# Interface swaps in a minibinder against a RibD domain protein

## The starting interface

The target was a riboflavin biosynthesis RibD domain-containing protein from Actinomycetota, possibly a single domain of it, and the binder was a 63-residue miniprotein. All structures and outcomes here were computed, and none was measured at the bench.

Target sequence: MDAVDAPITLDRALTTTWGQGIGAEIMGRGKFGPQEGEWPDDGWRGWWGEEPPFRTPVVVLTHYAREPLHFDNGTSFHFMDATPKEALARAQELADGKDVRIGGGPSTIRQFLAADLVDFMHLVTVPITLGTGVLLWEGLDGIQDRFTVESTASASGLTHQFWNRATND

Starting design: MTYEEIVDIVLRLLKKRMVYDEIDRERVEEIIANGTDSLENADGFPDEDGRLTFPEVLIRPRR

This is the structural model for those sequences.
């Protein structure tokens, strides 16, 4: 089925909002590549070839310095040994007044949640059971009180949750 | 569900999410028609019931 010819669905409409208003991203080194430790001089440029989907500056959290990477489509990777707040400050400089996305993995997202830096989450749950695993907010007591949560189920069986930073008024 | 109902839902979402922007129906329709879906770049994790969940996680600029 050609996606261009398919009728728009709620699920597709909601997920096309991902990336809107994003000026920069932060990710853990494990999301960028498989290597650990010192960077080998092998030219690893990420998983995505010459057109990474980000199209923004991306901060990669790592203890090991490396020269930035630049792609013709506007993606760049910047490597930092930084706390969540330090990484966020750099990403916000690069975001030029737009939002910063925390791209993952789950442990990186958890660090930003623990630091109470996250303002919004959109969680898409599919009807596939993983079995036992570790919740994104494992060990973060009271995290759900920091957000208002709205939930919508779609006809396809997906559930969408929208977490917005709670206001105390 | 009609197209108009879908647009209304997305409009409400984006007004809450993008608090520093003026979001209207025309902008929403443009996003739906032309937006880049980055769901495939998200890492999955379990929810409270062990179901596969994908996150979009955002931090707003300070103003």
């Amino acid at each position: 089925m050609d996606a261009v010819d398919a009728p728009i669905t709620l699920d597709r409409a909601l997920t096309t909002t991902w990336g809107q208003g994003i000026g920069a991203e932060i990710m853990g080194r494990g999301k960028f590549g498989p290597q650990e430790g010192e960077w080998p001089d092998d030219g690893w440029r990420g998983w995505w070839g010459e057109e990474p989907p980000f199209r923004t500056p991306v901060v990669v959290l790592t203890h090991y310095a490396r020269e930035p990477l630049h792609f013709d489509n506007g993606t760049s990777f910047h490597f930092m040994d930084a706390t969540p707040k330090e990484a966020l400050a750099r990403a916000q400089e690069l975001a030029d007044g737009k939002d910063v996305r925390i791209g993952g993995g789950p442990s990186t997202i958890r660090q930003f949640l623990a630091a109470d830096l996250v303002d919004f989450m959109h969680l898409v749950t599919v009807p596939i059971t993983l079995g036992t695993g570790v919740l994104l907010w494992e060990g973060l007591d009271g995290i759900q009180d920091r957000f208002t949560v709205e939930s919508t189920a779609s006809a396809s069986g997906l559930t969408h949750q929208f977490w917005n930073r709670a206001t105390n008024d | 569900m009609t197209y108009e109902e879908i647009v209304d839902i997305v409009l409400r979402l984006l007004k809450k999410r993008m608090v520093y922007d003026e979001i209207d129906r025309e902008r929403v329709e443009e996003i739906i028609a032309n937006g880049t879906d980055s769901l495939e770049n998200a890492d999955g994790f379990p929810d409270e019931d062990g179901r596969l969940t994908f996150p979009e996680v955002l931090i707003r600029p300070r103003r």

The binder's second strand, from Gly50 to Ile59, formed backbone hydrogen bonds along target residues Asp119 to Leu130 and with target Val100 and Ile102. Its two helices lay mainly against target Ile8 to Gln20, the first also reaching Phe120, Glu150 and Phe162.

Each mutant was made from, and compared with, the best design so far, called the reference. Swapped residues always belong to the binder, and the residues they touch belong to the target.

## The second strand and its flanks

The first mutant had tyrosine in place of Arg51, aspartate in place of Leu52, lysine in place of Val57 and histidine in place of Arg60. The arginines had touched target Thr125 and Asp119, while Leu52 and Val57 lay against hydrophobic residues, including Val126 and Met121 respectively. It ranked lower than the start. The pose shifted, Asp52 held no stable contact, and Lys57 lost Val118 and Met121, suggesting that charges suited these nonpolar sites poorly.

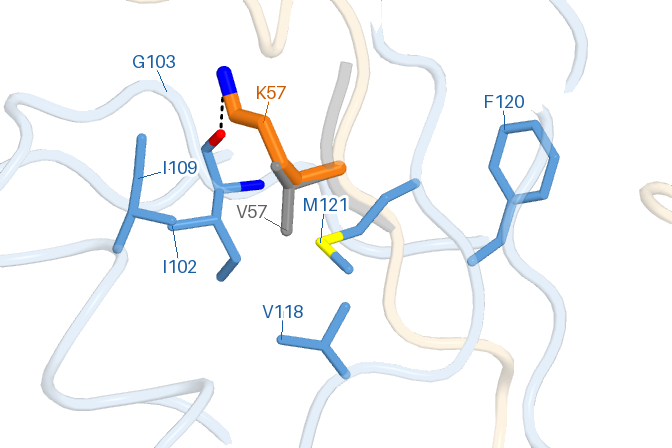
Lysine in place of Val57 near target Ile102, Ile109 and Met121, with the old side chain gray, the new one orange and the target blue. Here and below, any dashes link polar atoms that lie close in one sampled model; the text goes by what most predictions agree on, which may be fewer bonds.

Next came glutamine in place of Leu13, which had touched target Phe120 and Phe162, and isoleucine in place of Leu58, which had touched Ile22, Arg101 and Phe120. This mutant outperformed the start in silico and became the reference. Gln13 hydrogen-bonded to Glu150 while retaining Phe162, and Ile58 added Asp99 to its neighbors. Either gain could have been responsible.

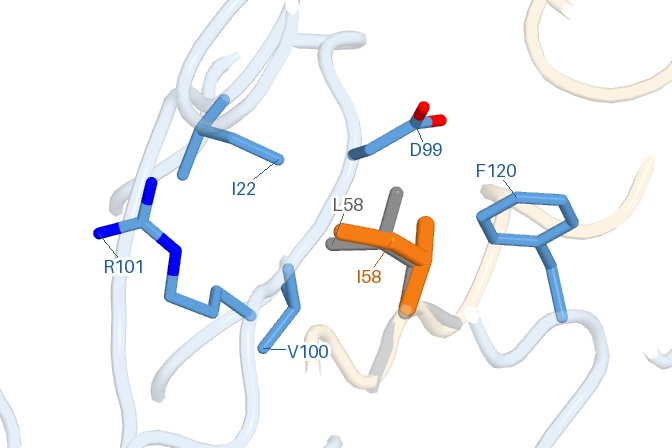
Isoleucine in place of Leu58 among target Ile22, Asp99, Arg101 and Phe120.

Valine was tried in place of both Ile59, in a pocket of target Leu88, Ile102, Phe112 and Leu117, and Pro61, beside Lys98 and Asp99. The ranking hardly moved, and the reference stood. Val59 lost Phe112 and Leu117 but kept its backbone bond to Val100, and the Val61 backbone bonded to Asp99. The pocket apparently tolerated a smaller aliphatic group.

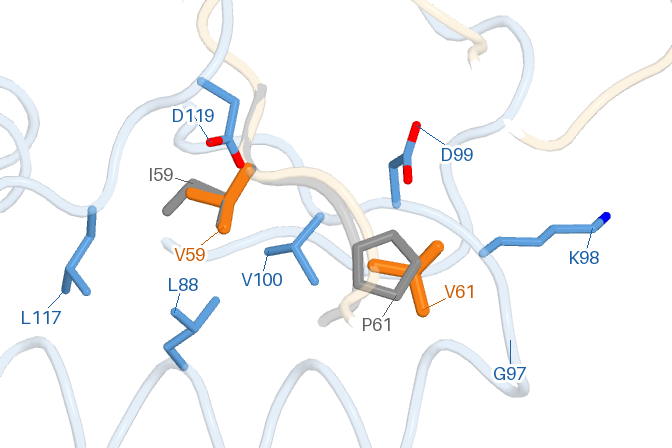
Valines in place of Ile59 and Pro61 near target Leu88, Asp99 and Leu117.

Another mutant combined phenylalanine in place of Pro46, asparagine in place of Arg51, arginine in place of Ile58 and aspartate in place of Pro61. Their former partners included target Leu130, Thr125, Ile22 and Lys98, respectively. It underperformed the reference by a wide margin in silico. Arg58 formed a salt bridge with Asp99 but sat close to Arg101, so repulsion may have contributed, alongside the other swaps.

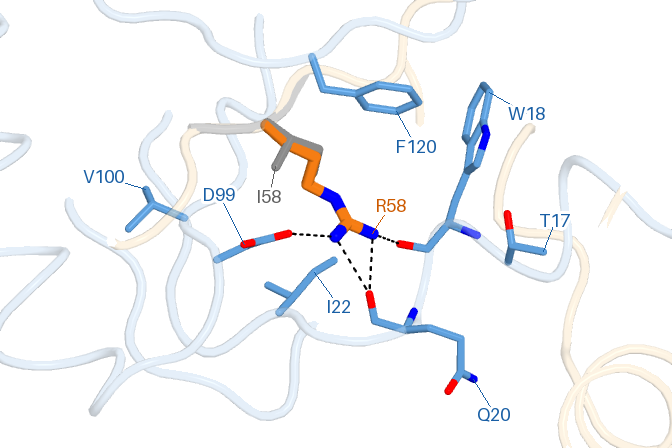
Arginine in place of Ile58 near target Trp18, Gln20, Asp99 and Phe120.

Alanine in place of Glu56 and lysine in place of Arg62 altered residues that had formed salt bridges with target Arg101 and Asp119. Predicted binding was essentially unchanged, and neither swap was kept. Both bridges disappeared, but Ala56 still touched Trp18 and paired with the His122 backbone, suggesting that the bridges were dispensable.

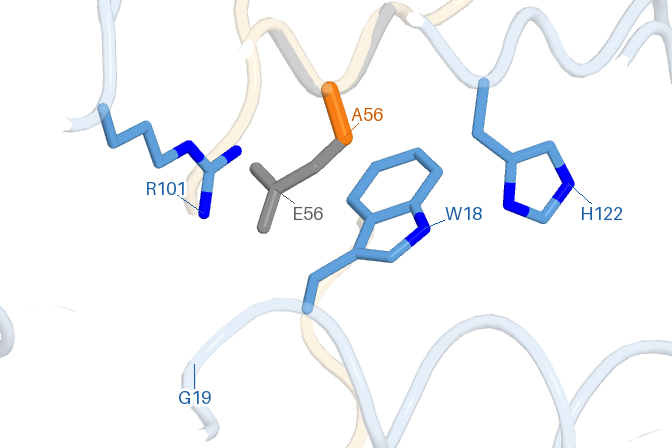
Alanine in place of Glu56 beside target Trp18, Arg101 and His122.

Arginine was then put in place of Pro55, which had only grazed target residues such as Ile109 and Leu123, with tyrosine in place of Pro61, beside Lys98 and Asp99. The pair was predicted to weaken binding. Arg55 rested on Leu123, which binder Thr53 no longer touched, and Tyr61 met Gly97. A long, charged side chain may have fitted poorly in the largely nonpolar surroundings of position 55.

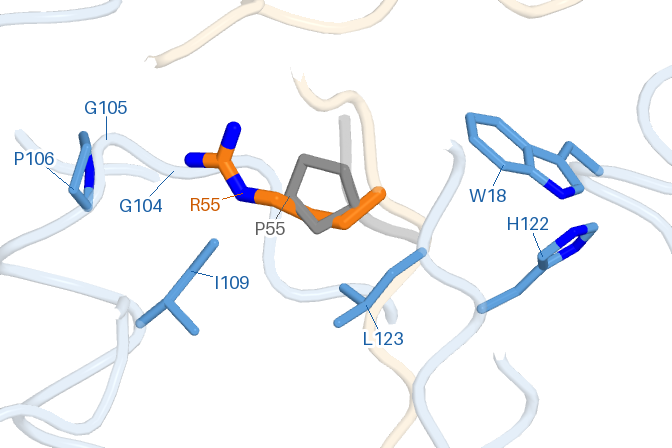
Arginine in place of Pro55 near target Trp18, Ile109 and Leu123.

## The first helix, loops and strand edges

Methionine in place of Ile6, which had touched target Thr9 and Leu10, was paired with lysine in place of Arg51, which had touched Thr125. The mutant ranked level with the reference and was set aside. Met6 additionally reached Ile8, whereas Lys51 only brushed the target. Both sites seemed to accept conservative changes.

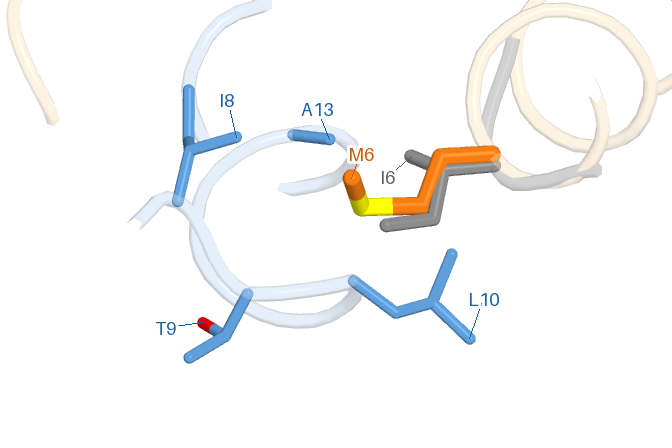
Methionine in place of Ile6 beside target Ile8, Thr9 and Leu10.

The next mutant had glutamine in place of Asp37, a partner of target Arg12 and Thr15, and tryptophan in place of Ile58, beside Ile22, Asp99, Arg101 and Phe120. It performed about as well as the reference in silico, without displacing it. Gln37 lost the Arg12 salt bridge, and Trp58 exchanged Asp99 and Arg101 for Trp18, Met121 and His122. The site seemed to have room for a large ring, although gains and losses may have cancelled.

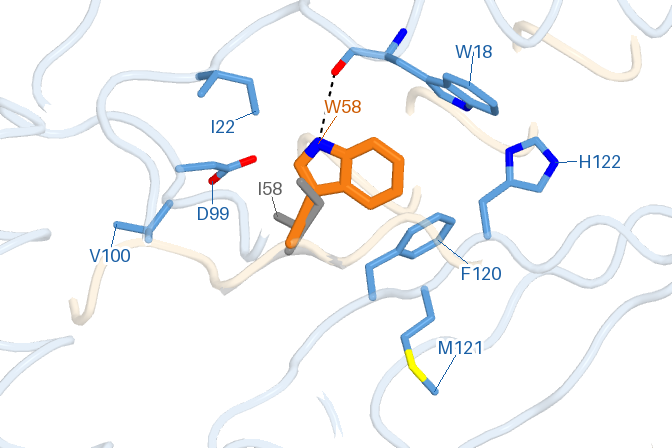
Tryptophan in place of Ile58 among target Trp18, Ile22, Phe120 and His122.

Valine in place of Ile6, against target Thr9 and Leu10, came with methionine in place of Arg60, which had contacted Gln92 and Asp119. This design ranked lower. Val6 kept only Leu10 and Met60 only Asp119. Either loss could have outweighed gains elsewhere, such as a salt bridge from binder Arg17 to target Asp99.

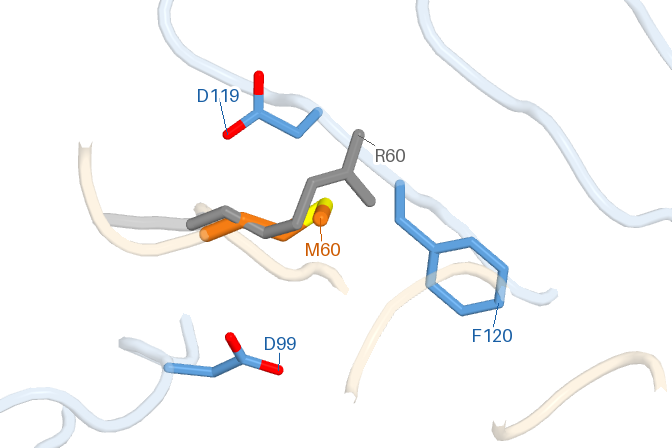
Methionine in place of Arg60 near target Asp99, Asp119 and Phe120.

A further mutant carried lysine in place of Met1, phenylalanine in place of Arg12, alanine in place of Ser38 and isoleucine in place of Leu52. The first three had touched target Leu10, Glu150 and Trp18, and Leu52 had paired with Val126 and Ile128. The swaps were predicted to weaken binding greatly. Phe12 lost the Glu150 salt bridge, and Ile52 lost both packing and backbone bonding with Ile128. Both were plausible causes.

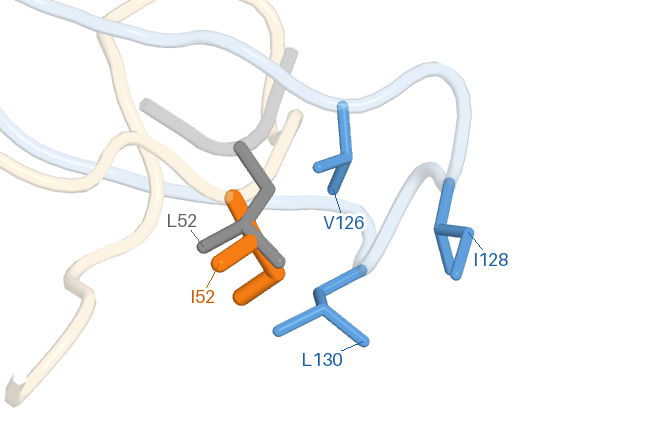
Isoleucine in place of Leu52 against target Val126, Ile128 and Leu130.

Lysine in place of Tyr3, which had rested on target Ile8, accompanied asparagine in place of Gln13, the hydrogen-bond partner of Glu150. The mutant underperformed in silico. Lys3 scarcely reached Ile8, and Asn13 kept Phe162 but lost the hydrogen bond, probably because it was one methylene shorter. The two effects could not be separated.

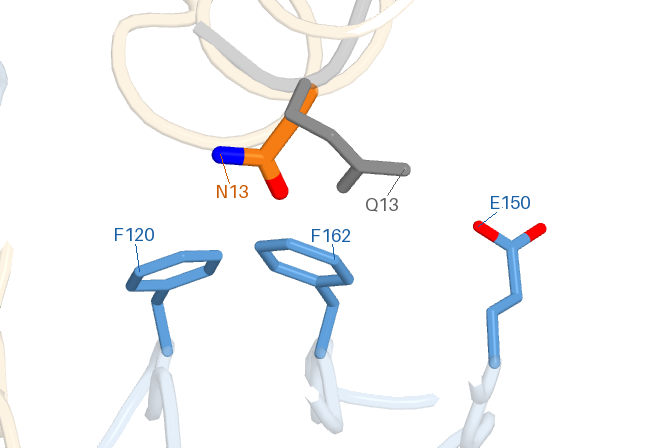
Asparagine in place of Gln13 near target Phe120, Glu150 and Phe162.

## The strand, tail and neighboring helix

Threonine in place of Lys16, leucine in place of Met18, phenylalanine in place of Ile59 and aspartate in place of Arg62 were tested together. The original residues had engaged target Glu150, Gln20, the Leu88 pocket and Asp119, respectively. The mutant ranked far lower. The salt bridges from positions 16 and 62 vanished, while Phe59 added packing with Val100 and Val118. Pocket crowding, the lost Glu150 bridge or a new acid near Asp119 might each have contributed.

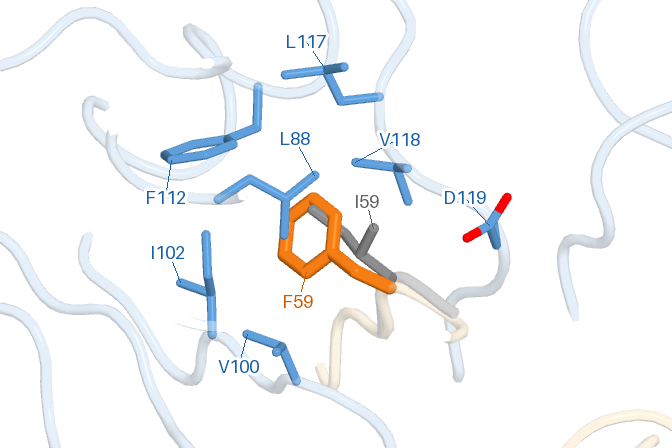
Phenylalanine in place of Ile59 among target Leu88, Ile102, Phe112 and Leu117.

Alanine in place of Glu56, the partner of target Arg101, returned with leucine in place of Arg51, which had touched Thr125. The ranking was about the same, and the reference was retained. Leu51 extended to Pro127 and Thr129, and Ala56 kept its backbone pairing with His122, again implying little need for the Arg101 salt bridge.

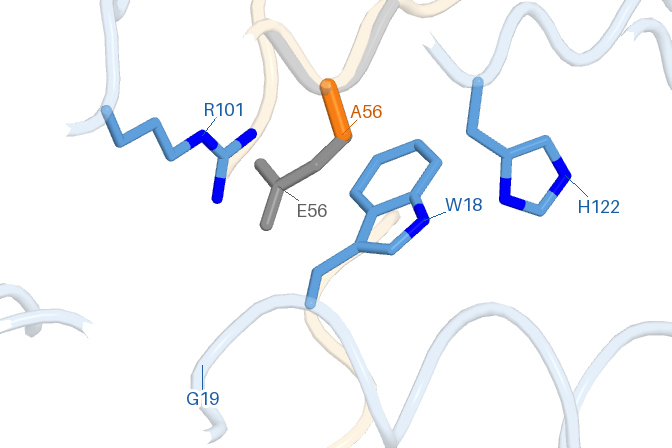
Alanine in place of Glu56 with target Trp18, Gly19, Arg101 and His122.

Threonine in place of Ser38, beside target Trp18, was combined with leucine in place of Arg62, which had bridged to Asp119. Predicted binding held steady, and neither swap was adopted. Both new residues made only glancing contact, so the original interactions probably contributed little.

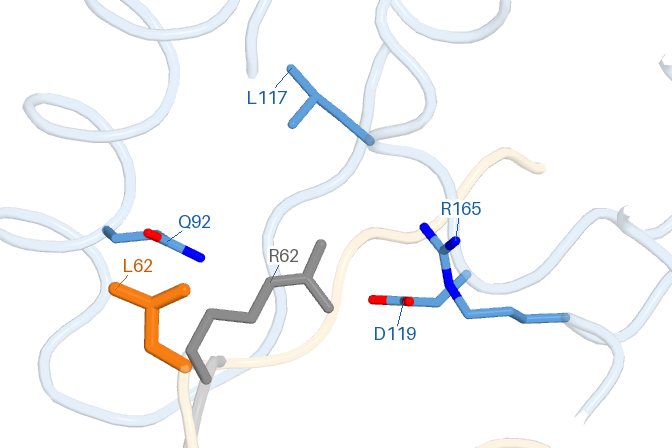
Leucine in place of Arg62 near target Gln92, Asp119 and Arg165.

Another mutant had alanine in place of both Val10 and Pro46, glycine in place of Gln13 and arginine in place of Glu56. In that order, these residues had touched target Ala13, Leu130, Glu150 and Arg101, among others. It underperformed severely in silico. No reliable binding pose emerged, so contacts could not explain the result. In principle, glycine could have destabilized the helix and Arg56 could have repelled Arg101.

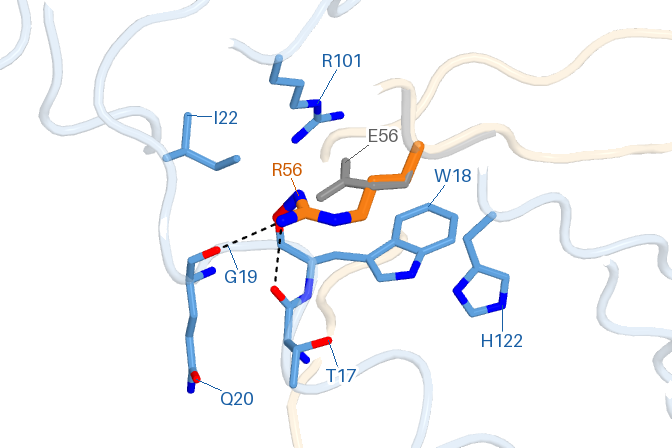
Arginine in place of Glu56, drawn with target Trp18, Arg101 and His122.

Leucine was put in place of Arg17, which had hydrogen-bonded to the backbone of target Thr17 and Gln20, and asparagine in place of Ile58, which had touched Ile22, Asp99, Arg101 and Phe120. Together they were predicted to weaken binding sharply. Both side chains now packed only against Phe120, although Asn58 kept its backbone bonds. Strand pairing apparently could not compensate for the lost side-chain interactions.

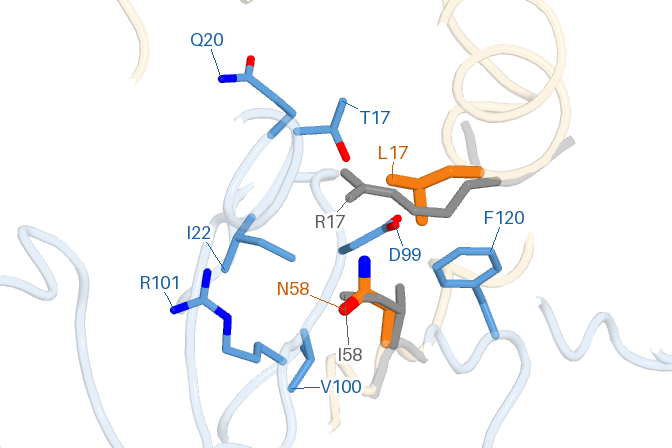
Asparagine in place of Ile58 and leucine in place of Arg17 near target Thr17, Gln20, Ile22 and Phe120.

Histidine in place of Val10, against target Ala13 and Leu14, came with aspartate in place of Glu56, which had bonded to Gly19 and Arg101. This mutant ranked lower. Asp56 kept the salt bridge but lost Gly19, His10 reached Thr17, and binder Lys16 lost its bridge to Glu150. Since alanine had been tolerated at position 56, disturbance of the helix contacts by the bulkier histidine seemed the likelier cause.

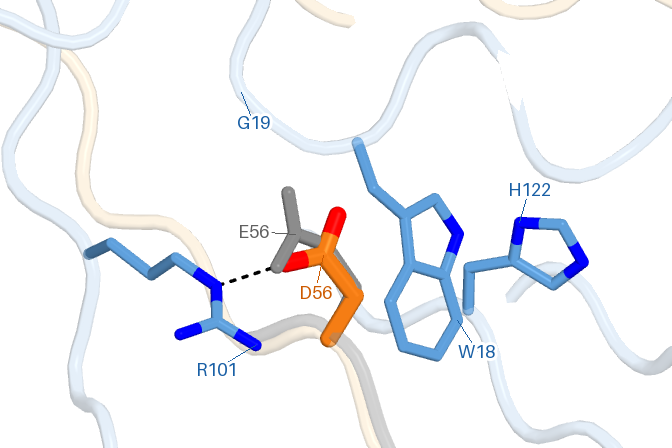
Aspartate in place of Glu56 beside target Trp18, Gly19 and Arg101.

## The central loop and adjoining segments

Threonine in place of both Leu14 and Met18 joined valine in place of Ser38 and tyrosine in place of Asp43. The first three had touched target Thr17, Gln20 and Trp18, while Asp43 had only skimmed the surface. The mutant ranked far below the reference. Tyr43 gained Gly105 and Pro106, Val38 added Thr15 and Thr16, and Thr18 bonded to Asp99, but Thr14 nearly lost Thr17. Poorer helix packing was possible, though the contacts gave no clear explanation.

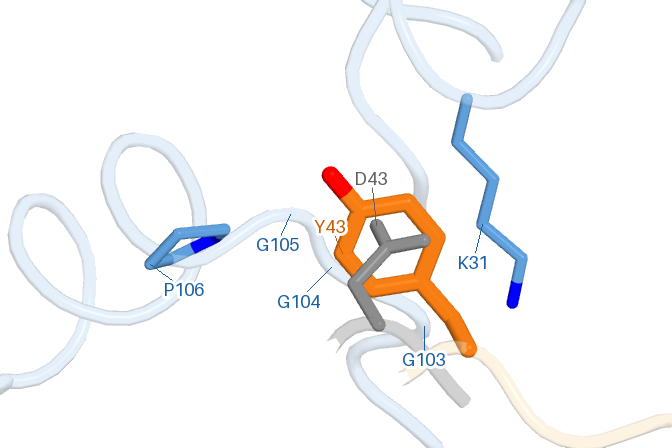
Tyrosine in place of Asp43 near target Lys31, Gly105 and Pro106.

Glutamine in place of Ser38 joined asparagine in place of Asp47, tyrosine in place of Phe54 and valine in place of Ile59. Ser38 had touched target Trp18, Asp47 had grazed Thr125, Phe54 had lain on Val126, and Ile59 had occupied the Leu88 pocket. The mutant ranked higher and became the reference. Gln38 paired with the Thr15 backbone, Asn47 bonded to Thr125 and the Val134 backbone, and Tyr54 added Trp18. Val59, which lost Phe112, had appeared in a neutral mutant earlier, so the other swaps probably supplied the gain.

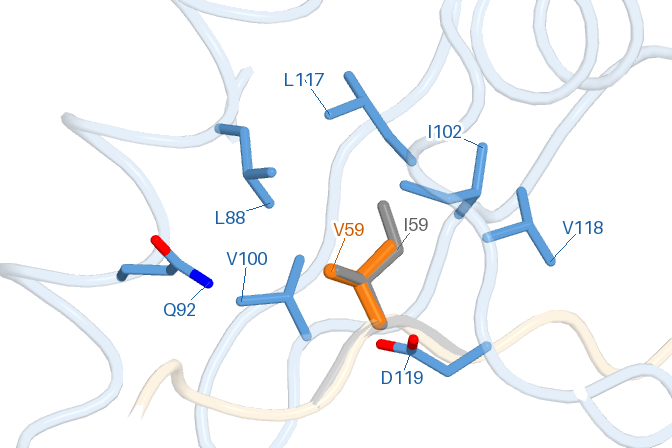
Valine in place of Ile59 among target Leu88, Ile102 and Leu117.

## The whole interface

That mutant was the best design overall, ranking above the start with a confidently predicted interface. It carried forward Gln13, Gln38, Asn47, Tyr54, Ile58 and Val59.

Final design: MTYEEIVDIVLRQLKKRMVYDEIDRERVEEIIANGTDQLENADGFPNEDGRLTYPEVIVRPRR

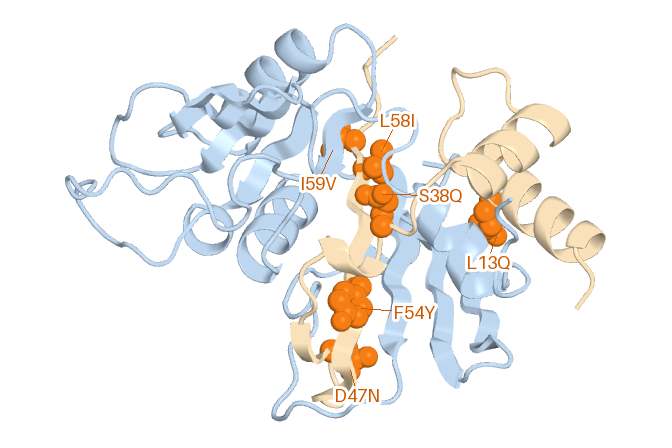
The final complex, with the target pale blue, the binder pale orange and side chains that differ from the start as orange spheres.

Because every mutant combined swaps, preferences at single positions remained inferences. The predictions favored a backbone-paired binder strand with leucine at 52, an aromatic at 54, proline at 55, valine at 57, a hydrophobic residue at 58, and valine or isoleucine at 59. On the first helix they favored nonpolar Val10 and Leu14, Arg17 for bonding to the target backbone, and Arg12, Gln13 and Lys16 around target Glu150. Neutral amides at binder positions 38 and 47 accompanied added hydrogen bonds, while positions 51 and 62 accepted lysine or leucine, and 56 accepted alanine.

The predictions disfavored designs with charges at binder positions 52, 55, 57 or 58, isoleucine at 52, asparagine at 58, phenylalanine at 59, replacements for Arg60, or shorter side chains facing target Glu150. Extra contacts alone did not predict stronger binding, and the better designs kept the strand's hydrophobic fit together with the helix's polar anchors.